The target is an EVE domain-containing protein from Prymnesiaceae, possibly a single domain of it: MGKRKLATALAAGCAATVACPAASGAAAPPAACWLLKSEPHDYSIAQESLAVDRTTTWDGVRSTAARARLRAMRVGERCLFYHSSCKQIGVAGEALVRRTAYPDPADGEWLVVDIEFAEDWGEVVSLSTLKEHREGALKGLALFTNPRLSVQPVSPEHYEFILSLRGRCVSQEQAA

The starting design is a 70-residue minibinder: QLSPEQRAAIARQERLFEEFKARIANLSPELRNKLLKRYIKRLQYRVARDPDNPAYQQALVAAKREYEAQ

Structure prediction before any mutation:
């Protein structure tokens, strides 16, 4: 039984400069988005929607790479809630970072964050559907390049594309 | 003795917990206990980090009482 929070290792060396020559007007870097893996028999998006104040502590993350990802989260950043190790593997909904990383009281060498429910899609954008875009709109997605990681960065562009897959057959979107 | 802000925070936590209990009332005992244990764990984190916060303290007491009554 996997944890809803698994280790993520992603080198942040691709955080390229977002500024054009004229864009030094104090623009913040693009907000990072995230993907959080959870086994739904352990903790599902539906269970997250039931939590007090719609918020849970995202614990059990036990790799140094994943700890670095948790440390990078900022309040309000969007998360894809990904169901793993189940019949319907894929993105099932969304959450938000409610509280930035703090020491796990059970073991202070590790970090936790608080995650707030945003939406249960009522459907799953399946891993197989995501893979059909692996060489296109989702090229470079950490889900494909580092599939063992439970906490992964997602670019805003990839995030929005994954949202666009909701409620549509992959074949319909291929015709576009 | 409690500030107006502290009283409001306590009332908010009480309302959220009552809504939660109503929301989960028809779930299996196993799932209710699972969700309640997760909330208790979150409150324990909050109390550990802010031990003098009356809203977290009172919420933790109420949640533990509910868990023990299951």
């Amino acid at each position: 039984m996997g944890k809803r929070k698994l280790a993520t290792a992603l080198a942040a060396g691709c955080a390229a400069t977002v500024a054009c020559p004229a864009a030094s007007g104090a623009a913040a870097p693009p907000a990072a988005c995230w993907l959080l893996k959870s086994e739904p028999h352990d903790y599902s998006i539906a269970q997250e929607s039931l939590a007090v104040d719609r918020t849970t502590t995202w614990d059990g993350v036990r790799s140094t790479a994943a700890r670095a990802r948790l440390r990078a989260m900022r309040v309000g950043e969007r998360c894809l809630f990904y169901h793993s190790s189940c019949k319907q593997i894929g993105v099932a909904g969304e959450a938000l970072v409610r509280r930035t990383a703090y020491p796990d009281p059970a073991d202070g060498e590790w970090l936790v964050v608080d995650i707030e429910f945003a939406e249960d899609w009522g459907e799953v954008v399946s891993l197989s559907t995501l893979k059909e875009h692996r060489e296109g709109a989702l090229k470079g997605l950490a889900l494909f390049t580092n599939p063992r990681l439970s906490v992964q960065p997602v670019s805003p562009e990839h995030y929005e594309f994954i949202l666009s897959l909701r409620g549509r057959c992959v074949s319909q979107e291929q015709a576009a | 003795q409690l500030s107006p802000e502290q009283r409001a925070a306590i009332a908010r936590q009480e309302r959220l917990f009552e809504e939660f209990k109503a929301r989960i009332a028809n779930l299996s005992p196993e799932l209710r206990n699972k969700l309640l244990k997760r909330y208790i764990k979150r409150l324990q984190y909050r109390v550990a980090r802010d031990p003098d916060n009356p809203a977290y303290q009172q919420a933790l007491v109420a949640a533990k009482r509910e868990y023990e009554a299951q």

The site includes the target's helical Q47 and L50, a strand carrying T55 to T57, and loops rich in aspartates. The binder meets it mainly through helix 2, with helix 1 alongside. All structures and binding outcomes here come from computation, and none has been measured. Every replacement is in the binder.

Q: Could L35V+R42N+Y45M+R46E give the starting design a tighter hold on the target?

A: No, a far looser hold is predicted, with no reliable pose. All four original helix 2 residues touch the target: L35 at Q47 and L50, R42 at T55 and T56, Y45 around P105, and R46 at D114. Turning that last salt-bridge partner into an acid may hurt, but the replacements cannot be judged separately.

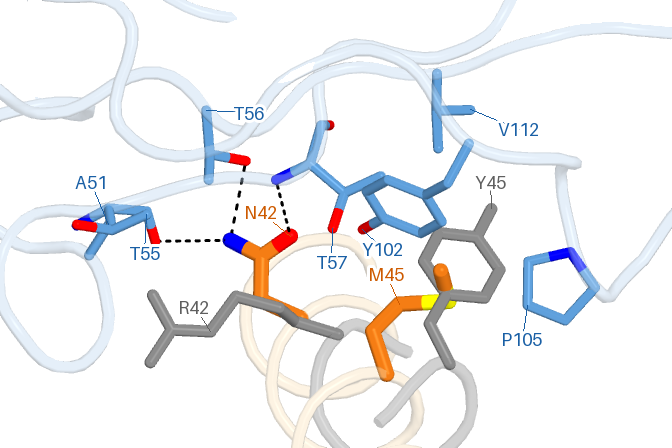
R42N and Y45M near target T55, T56, T57 and P105, with old side chains gray, new ones orange and target residues blue. Throughout, dashed lines are the polar contacts of just the one model drawn; the text counts only contacts that most of the models share.

Q: Does L16I+F20I+L31R+R42D leave binding unchanged?

A: No, predicted binding goes up, and this variant becomes the current lead. The pose shifts. In helix 1, I16 only grazes target D53, while I20 keeps target L50 but gives up V52. In helix 2, R31 loses target Q47, and D42 trades a hydrogen bond to the target's T55 backbone for bonds to T56 and the T57 backbone. A short carboxylate suits such hydroxyl and amide donors, though the credit is shared.

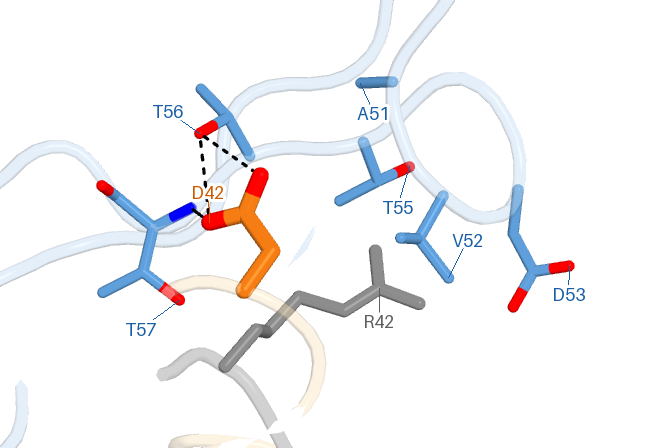
R42D beside target V52, T55, T56 and T57.

Q: In which direction does R23T push binding?

A: Upward, in the prediction, so it is carried forward. Both side chains rest against target L50, but the arginine in helix 1 also sits near the target's positive R54. Threonine probably relieves that repulsion in this pose, and binder D42 gains contact with target V52.

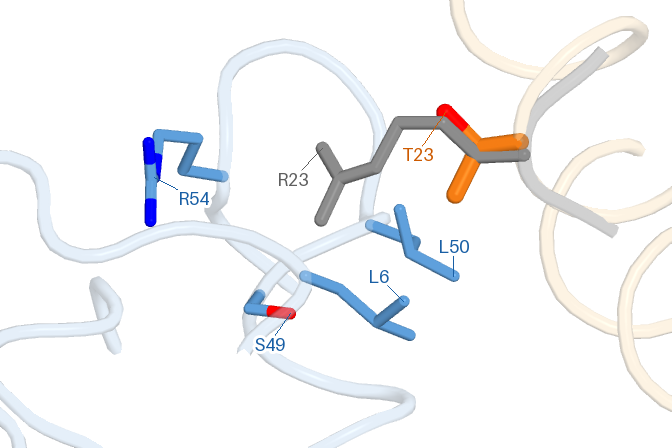
R23T near target L50 and R54.

Q: What is your best estimate of the effect of I20V+N26D+D42Y+R46E?

A: It weakens binding greatly, by this estimate, and no dependable pose emerges. Binder I20 touches target L50, while loop residue N26 has no lasting contact. Binder D42 and R46 hydrogen-bond along the target's V52 to T57 stretch, where a bulky ring and a reversed charge may fit poorly.

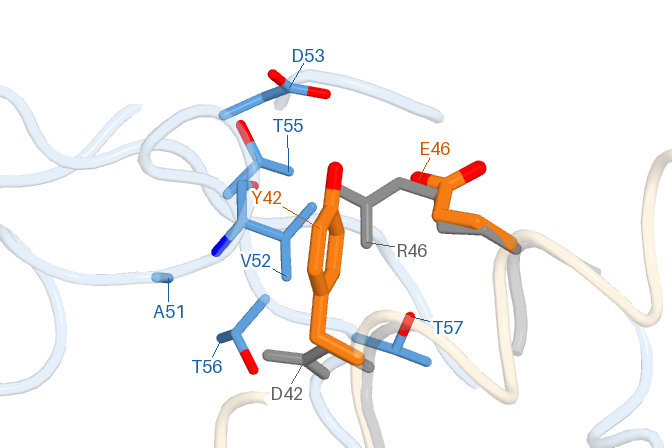
D42Y and R46E, overlaid on the earlier pose, near target V52, T55, T56 and T57.

Q: Could R38D+L43F+R49E tighten the hold?

A: No, the modelled hold is much looser, and the binder cannot be placed with confidence. In the current lead, helix 2 residues R38 and R49 form salt bridges with target D59 and D114, and L43 lies against target V52. The new acids would face acids, a plausible source of repulsion.

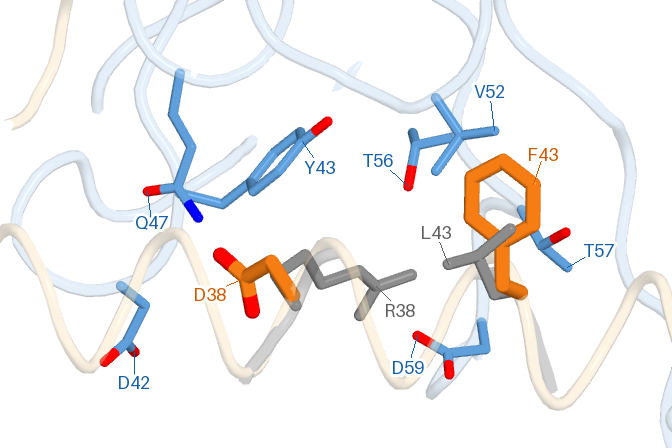
R38D and L43F, overlaid on the earlier pose, near target Y43, V52 and D59.

Q: Is binding unchanged by R38Y+Y39F+Y45L+R49E?

A: No, computed binding drops sharply, leaving the pose uncertain. The same arginine salt bridges are given up. Binder Y39, beside target A51 and V52, loses its hydroxyl, and leucine cannot make Y45's hydrogen bonds to target D59 and D104. The combined loss of polar partners may be too much.

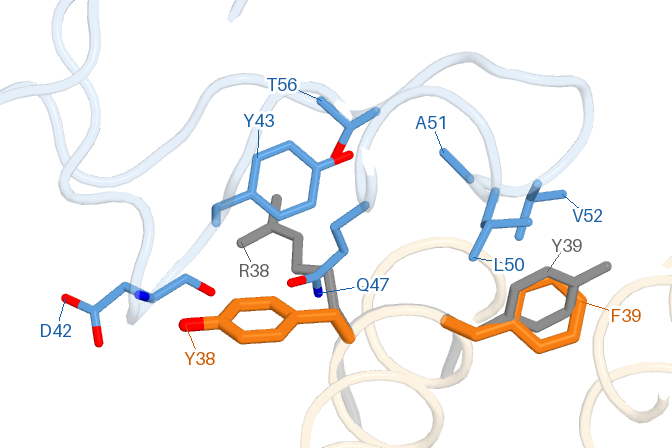
R38Y and Y39F, overlaid on the earlier pose, near target Y43, A51, V52 and T56.

Q: Which way does L35N+Y45I+Y56K move binding?

A: Upward, as modelled, making this the current lead. Binder N35 exchanges leucine's nonpolar contacts for hydrogen bonds to target Q47 and the backbone of target H41 and D42, a good use of an amide. Binder I45 keeps target T57 and P105 without tyrosine's hydrogen bonds. In helix 3, K56 turns a hydrogen bond with target D53 into a salt bridge and touches target V52. The pose also shifts, bringing binder I16 and E19 against target L50, so no single replacement explains the gain.

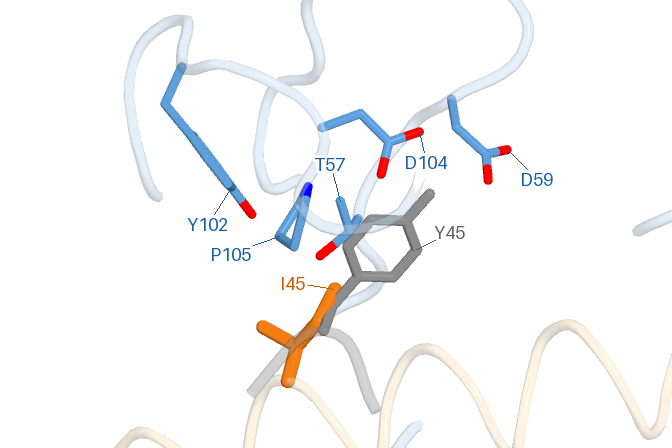
Y45I near target T57, D59, D104 and P105.

Q: Would you estimate that R46A strengthens, weakens or preserves binding?

A: It roughly preserves it, by this estimate, and the current lead stays. Alanine still touches target V52 but loses the hydrogen bonds to target T55 and T57 and the salt bridge with D114. Those bonds appear dispensable here, perhaps because binder R49 also pairs with D114 and binder R31 gains a salt bridge to target D42.

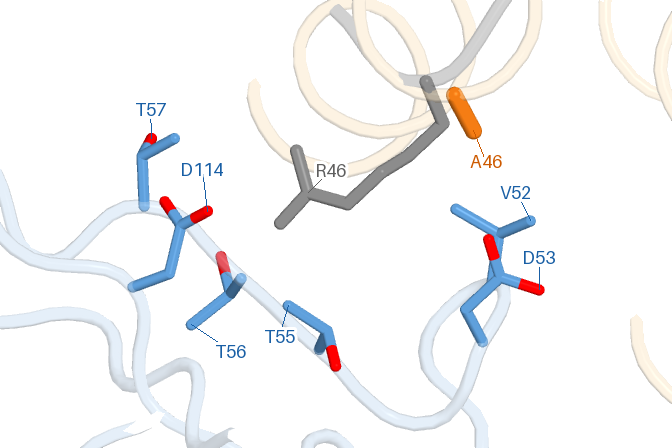
R46A near target V52, T55, T57 and D114.

Q: Could T23R give the binder a firmer grip?

A: No, the predicted grip stays similar, and T23 is retained. Threonine only brushes target Q47 and L50, and arginine only brushes A46 and L50. The earlier closeness to target R54 does not return, which may explain why arginine costs little in the shifted pose.

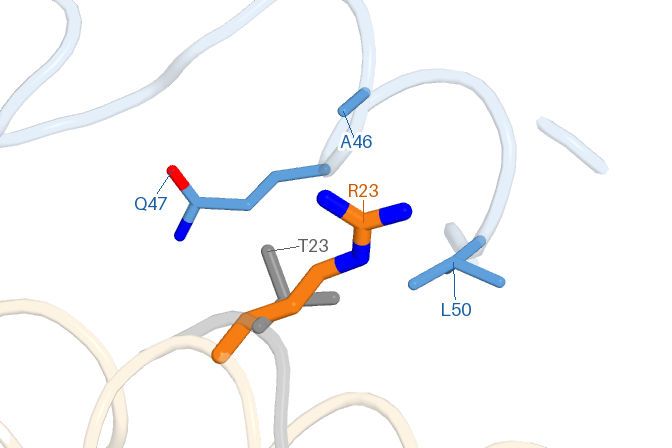
T23R near target A46, Q47 and L50.

Q: Does N35L+K41R+D42K leave binding where it is?

A: No, binding is predicted to fall a long way, without a trustworthy pose. Leucine cannot make binder N35's side-chain hydrogen bonds, and lysine cannot accept bonds from target T56 and T57 as binder D42 does. K41R at least keeps a positive charge for target D59 and D104. Earlier leads carry L35, so leucine alone is a doubtful explanation.

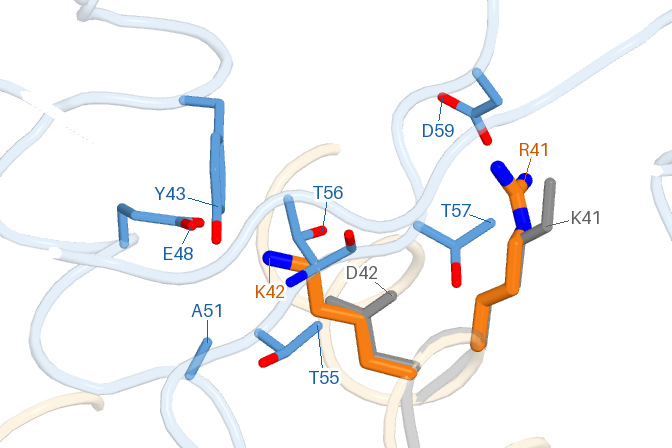
D42K and K41R, overlaid on the earlier pose, near target T56, T57 and D59.

Q: In which direction does A69S push binding?

A: Nowhere; the prediction stays about level, and the replacement is not kept. Position 69 lies at the end of helix 3, where neither side chain has a lasting target contact, so an added hydroxyl has little to offer.

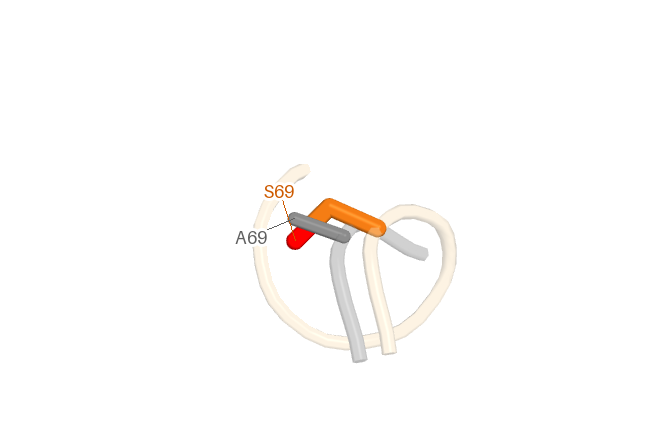
A69S, with no target residue close enough to be drawn.

Q: How do you estimate binding responds to L27Y+R38M+R49H?

A: It weakens markedly, by this estimate, and the pose moves. In the binder's loop, Y27 has only a faint contact with target H41, which leucine sits against. Binder M38 keeps target Y43 and reaches K3 and D42, but loses the bonds to T56, T57 and D59. Binder H49 still meets target R99 and Y102, without the D114 salt bridge. The new contacts apparently cannot replace the charge pairs.

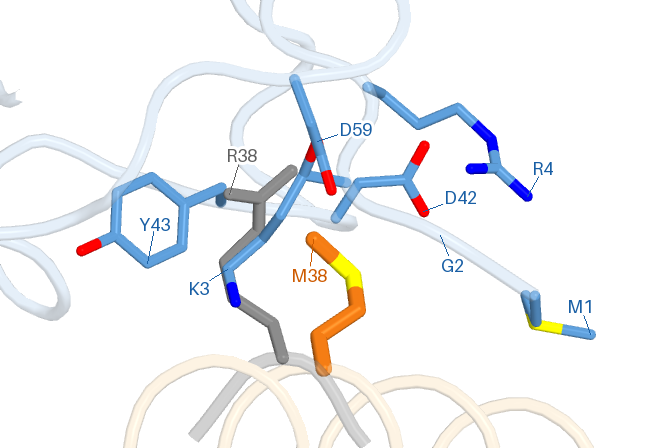
R38M near target K3, D42, Y43 and D59.

Q: Could T23K+R38W+I45F make the hold tighter?

A: No, a far looser hold is expected, and no pose is convincing. Binder position 23 already tolerates a positive residue, so suspicion falls on helix 2. Tryptophan cannot reproduce R38's salt bridge to target D59, and phenylalanine adds bulk against target T57 and P105. Since earlier leads accommodate Y45, losing R38 seems the likelier cause.

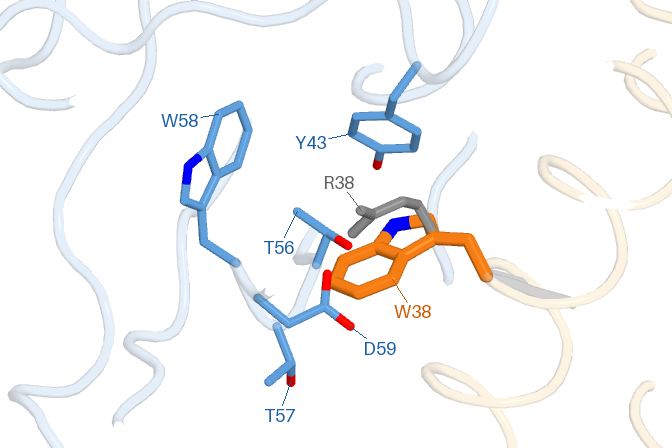
R38W, overlaid on the earlier pose, near target Y43, T56, T57 and D59.

Q: Does binding stay the same with N35L+Y39F+R46Q?

A: No, modelled binding goes down steeply. Binder L35 touches target Q47 but loses the amide's hydrogen bonds, while F39 sits closer against target V52 than the tyrosine does. Binder Q46 bonds to the target's V52 backbone and gives up T55, T57 and D114. Alanine is tolerated at 46, which points tentatively to positions 35 and 39, or to the combination.

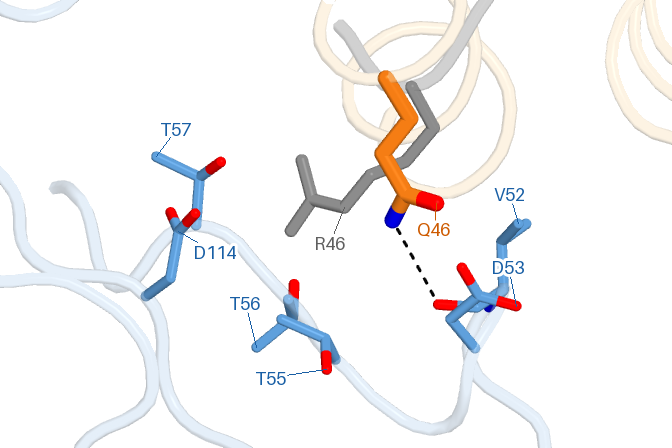
R46Q near target V52, T55, T57 and D114.

Q: Which way does N35Y+L43W+R49F send binding?

A: Far downward, in the prediction, with no settled pose. Large rings replace the binder's small amide beside target H41, D42 and Q47, its leucine against target V52, and its arginine paired with target D114. Crowding and lost polar bonds are both plausible causes.

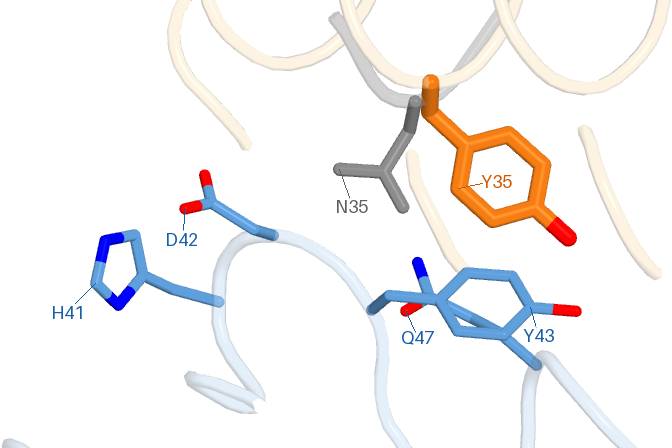
N35Y, overlaid on the earlier pose, near target H41, D42, Y43 and Q47.

Q: What is your best estimate for E19L+N35Q+R38Y+R46H?

A: It weakens binding substantially, by this estimate. Binder L19 keeps the contact with target L50, and Q35 keeps asparagine's hydrogen-bond partners. Binder Y38, however, rests against target D42 and loses Y43, T56, T57 and D59. Binder H46 bonds to the target's V52 and T55 backbone but gives up T57 and D114. Losing R38 is again a likely contributor.

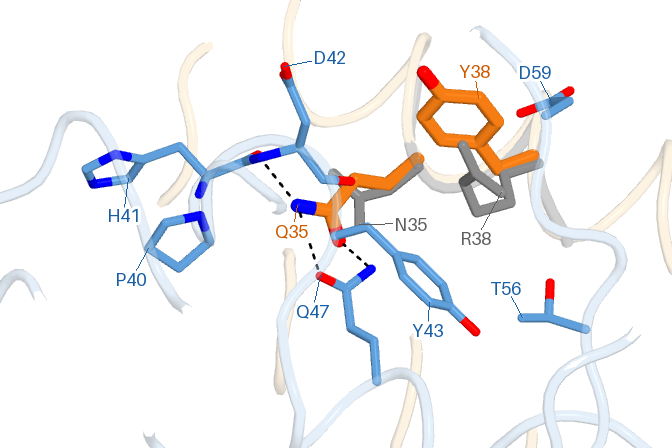
N35Q and R38Y near target H41, D42, Q47 and D59.

Q: Which design comes out best overall?

A: The one carrying L16I+F20I+R23T+L31R+L35N+R42D+Y45I+Y56K. It is predicted to bind far better than the starting design, with a confidently modelled interface.

Its sequence is: QLSPEQRAAIARQERIFEEIKATIANLSPERRNKNLKRYIKDLQIRVARDPDNPAKQQALVAAKREYEAQ

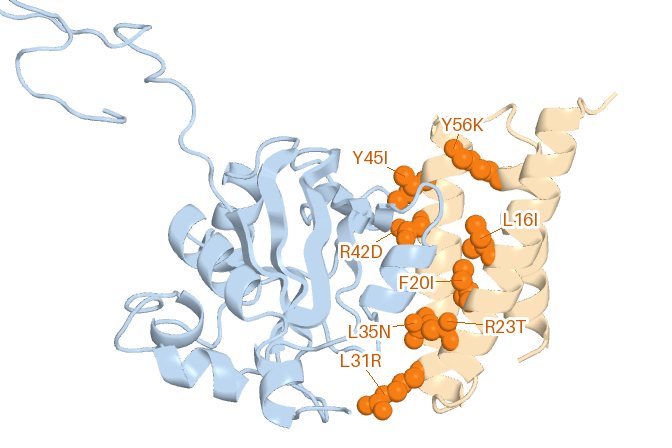
The whole final complex, with the target pale blue, the binder pale orange and side chains that differ from the start as orange spheres.

Q: What does this target want from a binder?

A: The predictions favor a helix 2 that offers positive side chains to the target's aspartates: R38 to D59, K41 to D59 and D104, and R49 to D114. Every variant replacing R38 or R49 fares far worse, although each also carries other replacements.

They also favor short polar residues facing the target's backbone, with binder N35 at target H41 and D42, and binder D42 at target T56 and T57. Both arrive in groups, so their individual worth is inferred. Around them, aliphatic side chains cover nonpolar spots: binder I16 and I20 at target L50, L27 at H41, L43 at V52, and I45 at P105. Binder K56 adds a charge partner for target D53.

Binder positions 23 and 69 look permissive in the final pose, and 46 accepts alanine despite arginine's contacts. The predictions argue against combinations that put acids at binder positions 38, 46 or 49, rings at 35, 38, 42, 43 or 49, or lysine at 42.